User: The target is a response regulatory domain-containing protein from Chloroflexota.

Target sequence: MAEALDERKLIAIVEDDPRLTEMFCDVLKFFGQWRVHIFSDGQIAKDQLPHVGADLVLLDVGLPSLDGGSLYKYLRGHSNTKNTPIIVMTGSRDWELHRMGLQAGILLRKPFNMQELVSIIRALLPEE

Starting minibinder: IPEDDREYILTLLGWLGHIQKGIDASTDPGEKREFQELYAKWLQILKEAIPEAIRNARREAARQ

Modelled complex:
């Protein structure tokens, strides 16, 4: 059984740019050995993310279909995700709008350093 | 160059630099090979990303 159950921490990523999601997958699997679940549509993420058992959320607030600030507030209000750590990624043009909508969140401005991202995730998800 | 493409390319350059540090620090031949293969993948992606950013800029201008 080479495909044993995967007990690693699960990172849910909400990001519509497939170039960034490919990069995140390689970074997170190579340096953190974390499982990754991609949501490329904000409405699908809203509907499904509270039910996948994510241990951390990486949220791009620059989504085309759903305001990422609204998704952030929804997840904070949902019983399954209200205590799940959320790292918010924001573009320079979105910085101030999303900063005010993100209470107690960790903000990561684009372009960002992938080493910094990994370090923040390790701090939020201690080794088992 | 569109802002989204610029942000992606800058992030990718940083990622390549981080992989290069892994290559330089690795003492295990298998680990070093894994870093080198990862570097080669993302270097090729970078080489494609720059012309694509230029094409995206041209498409944006053409819609005006």

Expert: Every structure and outcome here comes from computation, not from laboratory measurement.

User: What does D4E/D5G/F35Y do to the binder?

Expert: Predicted binding is greatly reduced. Originally, binder Asp4 grazes target Arg19, Asp5 forms a salt bridge with that arginine, and Phe35 rests against target Phe30 and Phe31. The mutant cannot be placed reliably on the target. Glycine removes a charge and may loosen the first helix, but the three effects cannot be separated.

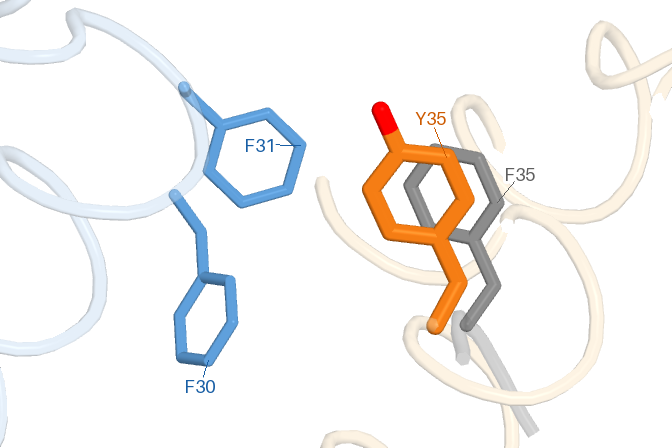
F35Y is shown with the old side chain in gray, the new one in orange, and target Phe30 and Phe31 in blue. In every panel, a dashed line is a polar contact in that particular model; the text follows the consensus of the predictions, so the two can differ.

User: What about Y8R?

Expert: Y8R sharply reduces predicted binding. Binder Tyr8, in the first helix, lies against target Arg19, Leu20 and Met23, whereas the mutant has no dependable bound arrangement. Arginine probably suits neither the hydrophobic patch nor the positive charge beside it.

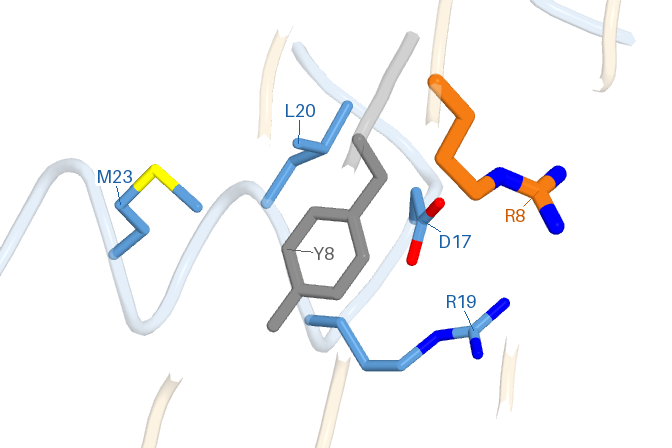
Y8R is shown with target Asp17, Arg19, Leu20 and Met23.

User: How does E7W fare?

Expert: Predicted binding is essentially unchanged. Binder Glu7 touches target Lys110, and tryptophan also reaches target Leu20 and Pro111. The extra contact brings no clear benefit, so the starting sequence remains the best design so far.

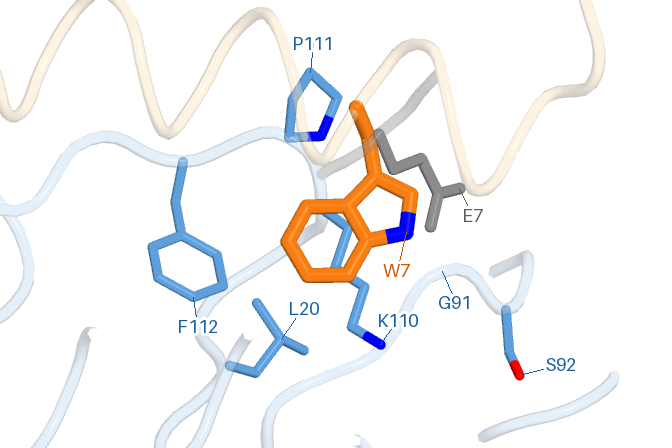
E7W is shown with target Leu20, Gly91, Ser92, Lys110, Pro111 and Phe112.

User: And H18F?

Expert: H18F greatly improves predicted binding. Binder His18, in the first helix, meets target Phe31 and Gln115. Phenylalanine keeps both and adds target Met114 and Val118, suggesting that a nonpolar ring suits this largely hydrophobic patch better than a polar one. H18F is carried forward.

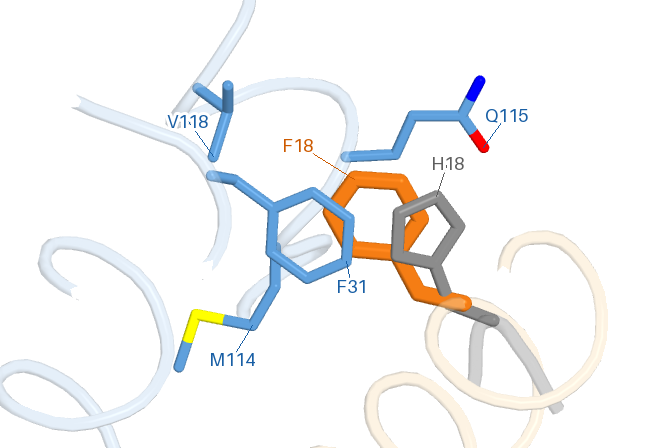
H18F is shown with target Phe31, Met114, Gln115 and Val118.

User: What happens when F35A is added?

Expert: Predicted binding is reduced. In the best design so far, Phe35 on the binder's second helix leans on target Phe31; alanine touches target Phe30 instead. Binder Tyr8 and Thr11 also lose contact with target Leu20 and Phe112, respectively. A methyl group probably cannot replace the packing between aromatic rings.

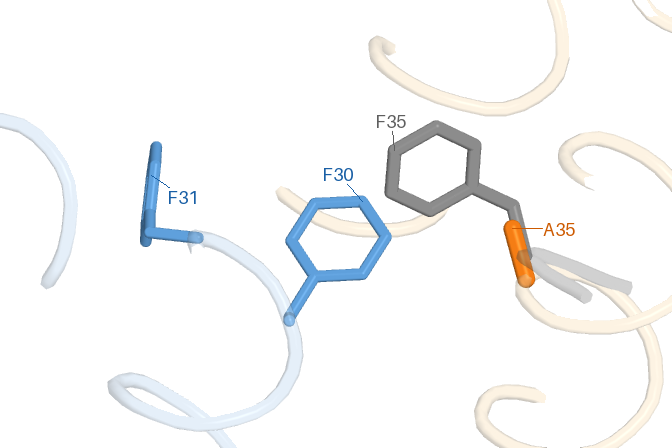
F35A is shown with target Phe30 and Phe31.

User: What does E7N do?

Expert: It improves predicted binding. Binder Asn7 sits against target Lys110 just as glutamate does. The side chain is shorter and neutral, but the contacts do not explain the gain. E7N joins H18F in the best design so far.

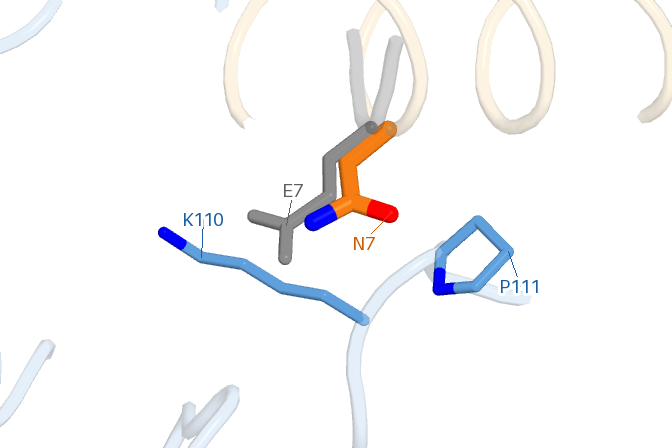
E7N is shown with target Lys110 and Pro111.

User: How about Y8W/L10A/L38F?

Expert: This mutant has much reduced predicted binding. Each position keeps its target partners: Arg19, Leu20 and Met23 for binder Trp8, Pro111 for Ala10, and Asp26 and Phe30 for Phe38. However, the salt bridge to target Arg19 passes from binder Asp5 to Asp4. The altered side-chain sizes may shift the fit, though no single mutation can be blamed.

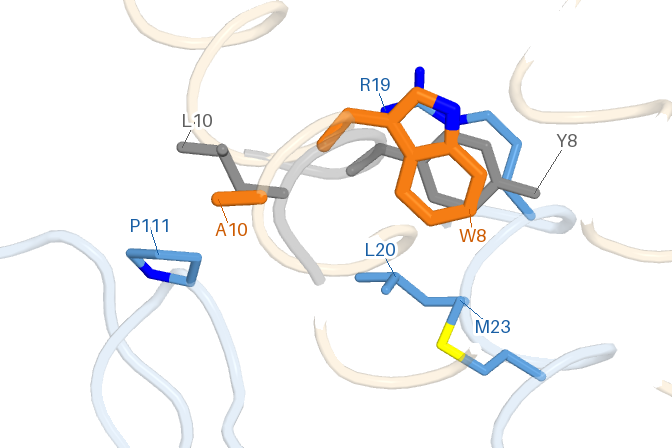
Y8W/L10A is shown with target Arg19, Leu20, Met23 and Pro111.

User: And T11M/W15F/I45R?

Expert: Predicted binding is improved. Binder Thr11 touches target Met23 and Phe112 and hydrogen-bonds to the latter's backbone. Methionine gives up that bond but keeps both neighbors and extends to target Leu20, Lys110, Pro111 and Met114. Binder Phe15 retains tryptophan's contacts with target Met23, Asp26, Val27, Phe31 and Met114.

On the second helix, Ile45 has no lasting partner, while Arg45 forms a salt bridge with target Glu22. Binder Ile19 also gains contact with target Phe31. Broader hydrophobic coverage and the new charge pair could both help, but neither is isolated. All three mutations are carried forward.

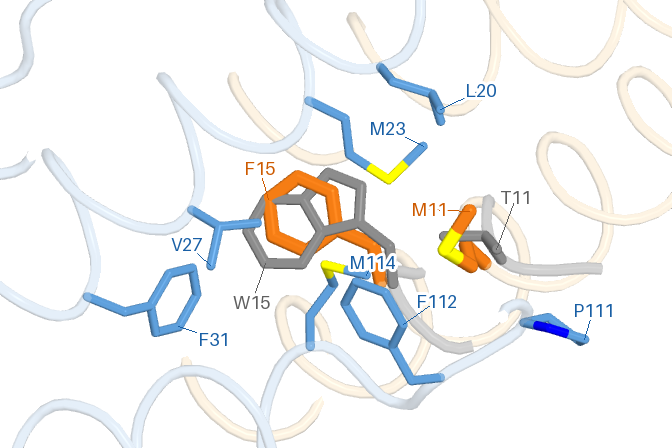
T11M/W15F is shown with target Leu20, Met23, Val27, Phe31, Pro111, Phe112 and Met114.

User: What is the effect of L12P?

Expert: L12P strongly reduces predicted binding. Proline touches target Met23 as leucine does, but nearby contacts rearrange. Binder Asp5 loses target Arg19, Tyr8 trades target Met23 for Asp17, and Met11 trades target Leu20 for Phe24. Proline lacks the backbone hydrogen-bond donor a helix uses, so it probably distorts the first helix.

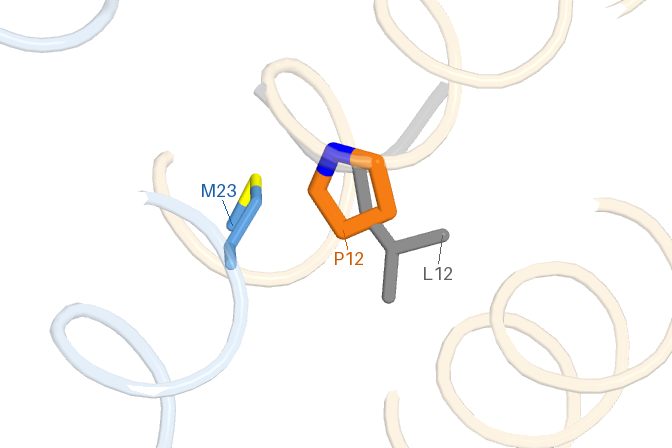
L12P is shown with target Met23.

User: What does Y8R do in the best design so far?

Expert: Predicted binding is reduced here too. Binder Arg8 keeps tyrosine's contacts with target Arg19 and Leu20 but misses Met23, and it puts a positive charge near Arg19. Binder Asp5 loses its salt bridge, and Met11 loses target Leu20. Repulsion and poorer packing plausibly contribute.

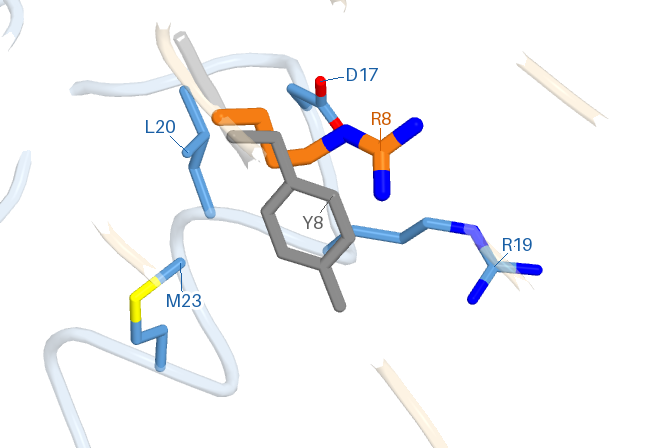
Y8R is shown with target Asp17, Arg19, Leu20 and Met23.

User: How does N7D/L12S/W42F fare?

Expert: It reduces predicted binding. Binder Asp7 still meets target Lys110, but Ser12 only skims target Met23, which leucine rests against. Binder Phe42 stays beside target Glu22, Met23 and Asp26 without tryptophan's hydrogen bond to Asp26. Binder Tyr8 and Phe15 also lose target Leu20 and Asp26, respectively. Lost packing, the missing bond or the added charge could each matter.

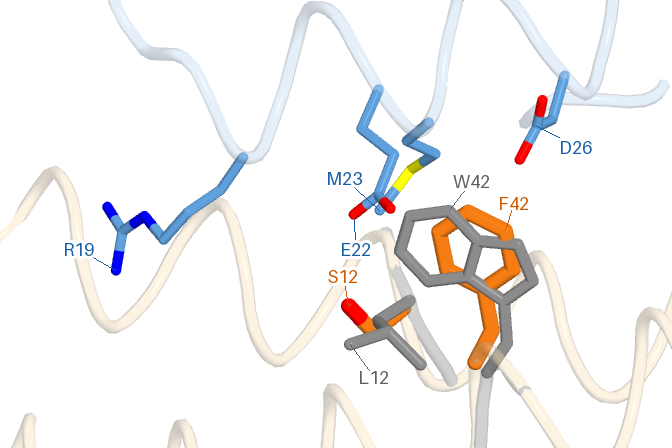
L12S/W42F is shown with target Arg19, Glu22, Met23 and Asp26.

User: And R45K?

Expert: Predicted binding holds about steady. Lysine preserves arginine's salt bridge with target Glu22, suggesting that either positive side chain serves. The binder keeps Arg45.

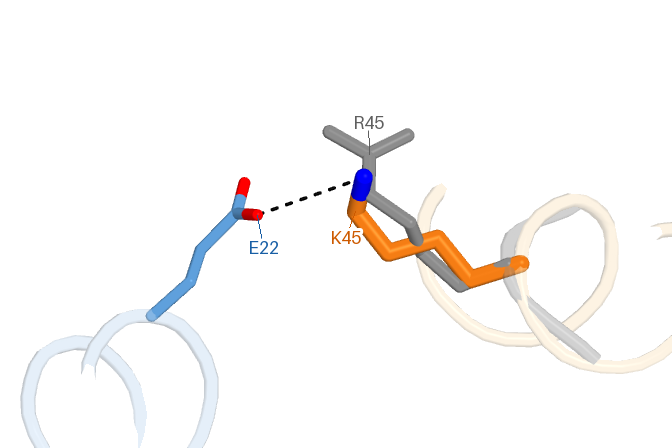
R45K is shown with target Glu22.

User: What about E3R?

Expert: E3R leaves predicted binding roughly unchanged. Binder Glu3 hydrogen-bonds to the backbone and side chain of target Ser92 and forms a salt bridge with target Arg93. Arginine retains only hydrogen bonding to Ser92, so the charge pair appears dispensable. Glu3 stays.

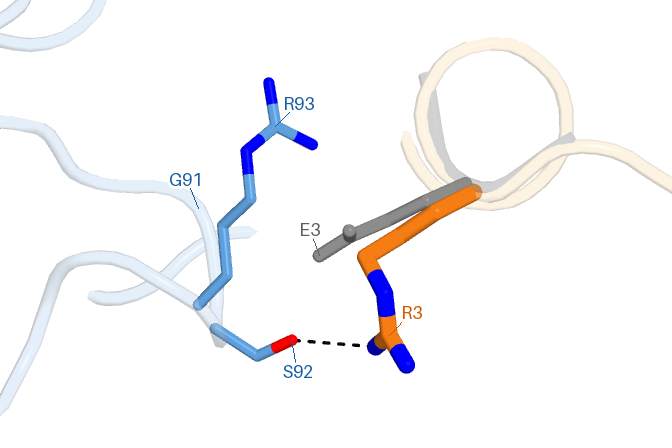
E3R is shown with target Gly91, Ser92 and Arg93.

User: What does R6K do?

Expert: Predicted binding is about the same. Neither side chain at this first-helix position has a persistent target contact, which probably explains the tolerance. The binder retains Arg6.

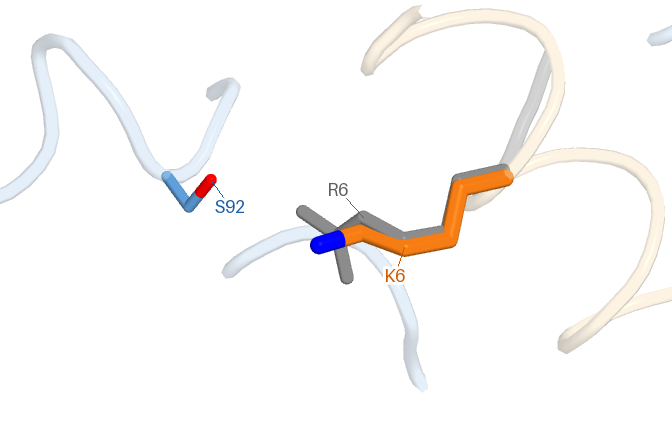
R6K is shown with target Ser92.

User: How about L10Y?

Expert: There is no clear change in predicted binding. Both leucine and tyrosine lie against Pro111 in a target loop, although binder Met11 loses target Lys110 in the mutant. The larger ring seems to fit without adding anything, and Leu10 stays.

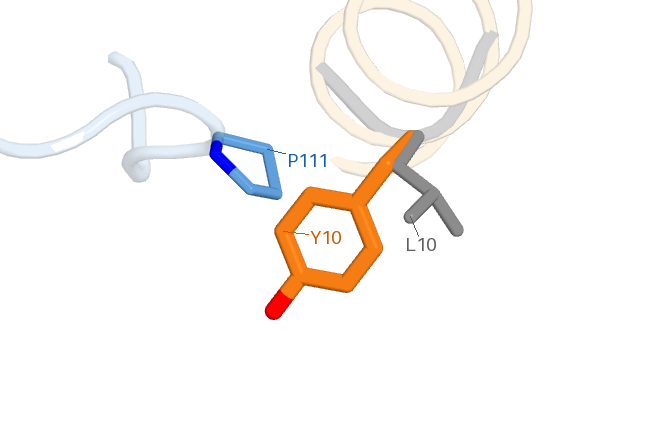
L10Y is shown with target Pro111.

User: And D5Y?

Expert: D5Y reduces predicted binding. Tyrosine rests against target Arg19 but cannot form binder Asp5's salt bridge. The negative charge is probably worth more here than an aromatic surface.

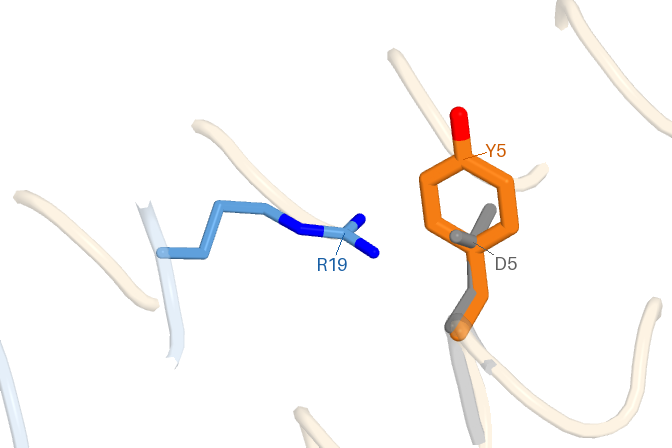
D5Y is shown with target Arg19.

User: What happens with E3H/Y8R/F35S?

Expert: Predicted binding is reduced. Binder His3 gives up target Ser92 and Arg93 and only brushes Gly91. Binder Arg8 loses target Met23 and brings like charge near Arg19, while binder Ser35 keeps target Phe30 but loses Phe31. Binder Asp5 and Met11 also part from target Arg19 and Leu20, respectively. Y8R alone is unfavorable in this background, so what the other mutations contribute is uncertain.

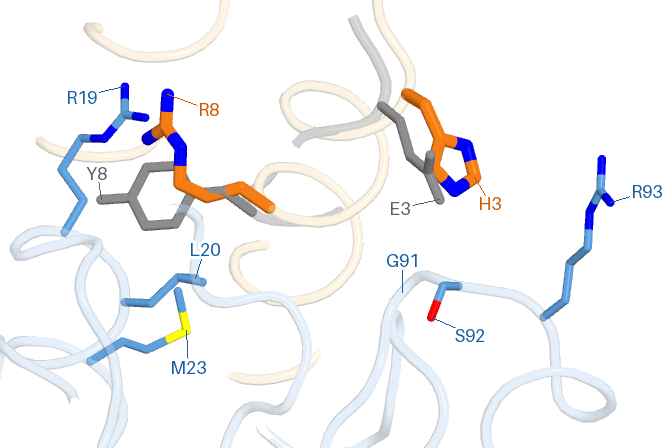
E3H/Y8R is shown with target Arg19, Leu20, Met23, Gly91, Ser92 and Arg93.

User: What does Y8W do by itself?

Expert: It reduces predicted binding. Tryptophan meets target Arg19, Leu20 and Met23 as tyrosine does, but binder Asp5 loses its salt bridge, Asn7 loses target Lys110, and Met11 loses target Met23. The bulkier ring may nudge its neighbors out of place.

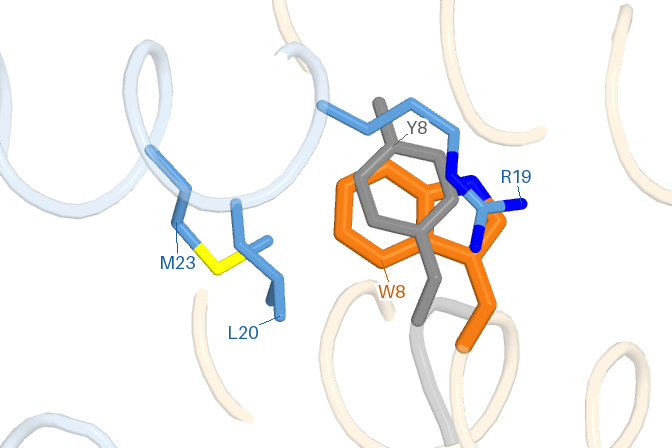
Y8W is shown with target Arg19, Leu20 and Met23.

User: Which design ranks highest overall?

Expert: The one carrying E7N/T11M/W15F/H18F/I45R. Its predicted binding is greatly improved over the start, and its interface is modelled with confidence.

Final sequence: IPEDDRNYILMLLGFLGFIQKGIDASTDPGEKREFQELYAKWLQRLKEAIPEAIRNARREAARQ

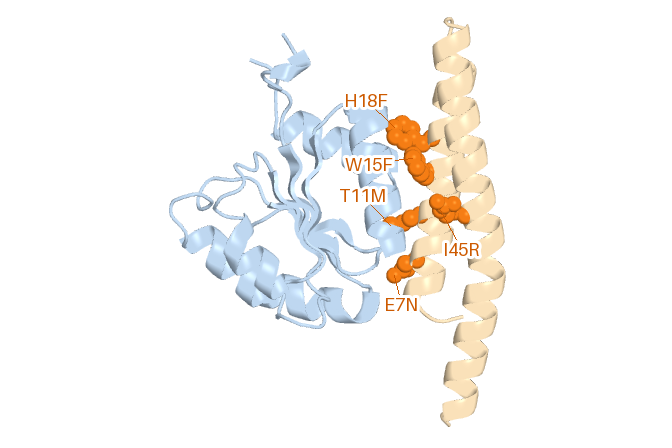
The final complex is shown with the target in pale blue, the binder in pale orange, and side chains that differ from the start as orange spheres.

User: What does this target want from a binder?

Expert: The predictions favor a hydrophobic face on the binder's first helix. The clearest preference is for Phe18, against target Phe31, Met114 and Val118. Binder Tyr8, Met11, Leu12 and Phe15 surround target Met23, although Met11 and Phe15 are supported only as a group with Arg45. On the second helix, the favored design sets aromatic Phe35 against target Phe30 and Phe31, with binder Leu38 and Trp42 beside target Asp26.

Around that core, the predictions favor complementary charges, most clearly binder Asp5 opposite target Arg19. Binder Lys41 pairs with target Glu22 and Asp26, and either arginine or lysine at binder position 45 reaches Glu22. Asparagine is preferred to glutamate at binder position 7, while positions 3, 6 and 10 tolerate the single mutations tried.

In the binder, the predictions argue against arginine or tryptophan at position 8, proline at position 12, shrinking Phe35 to alanine, and changes that break Asp5's salt bridge with target Arg19.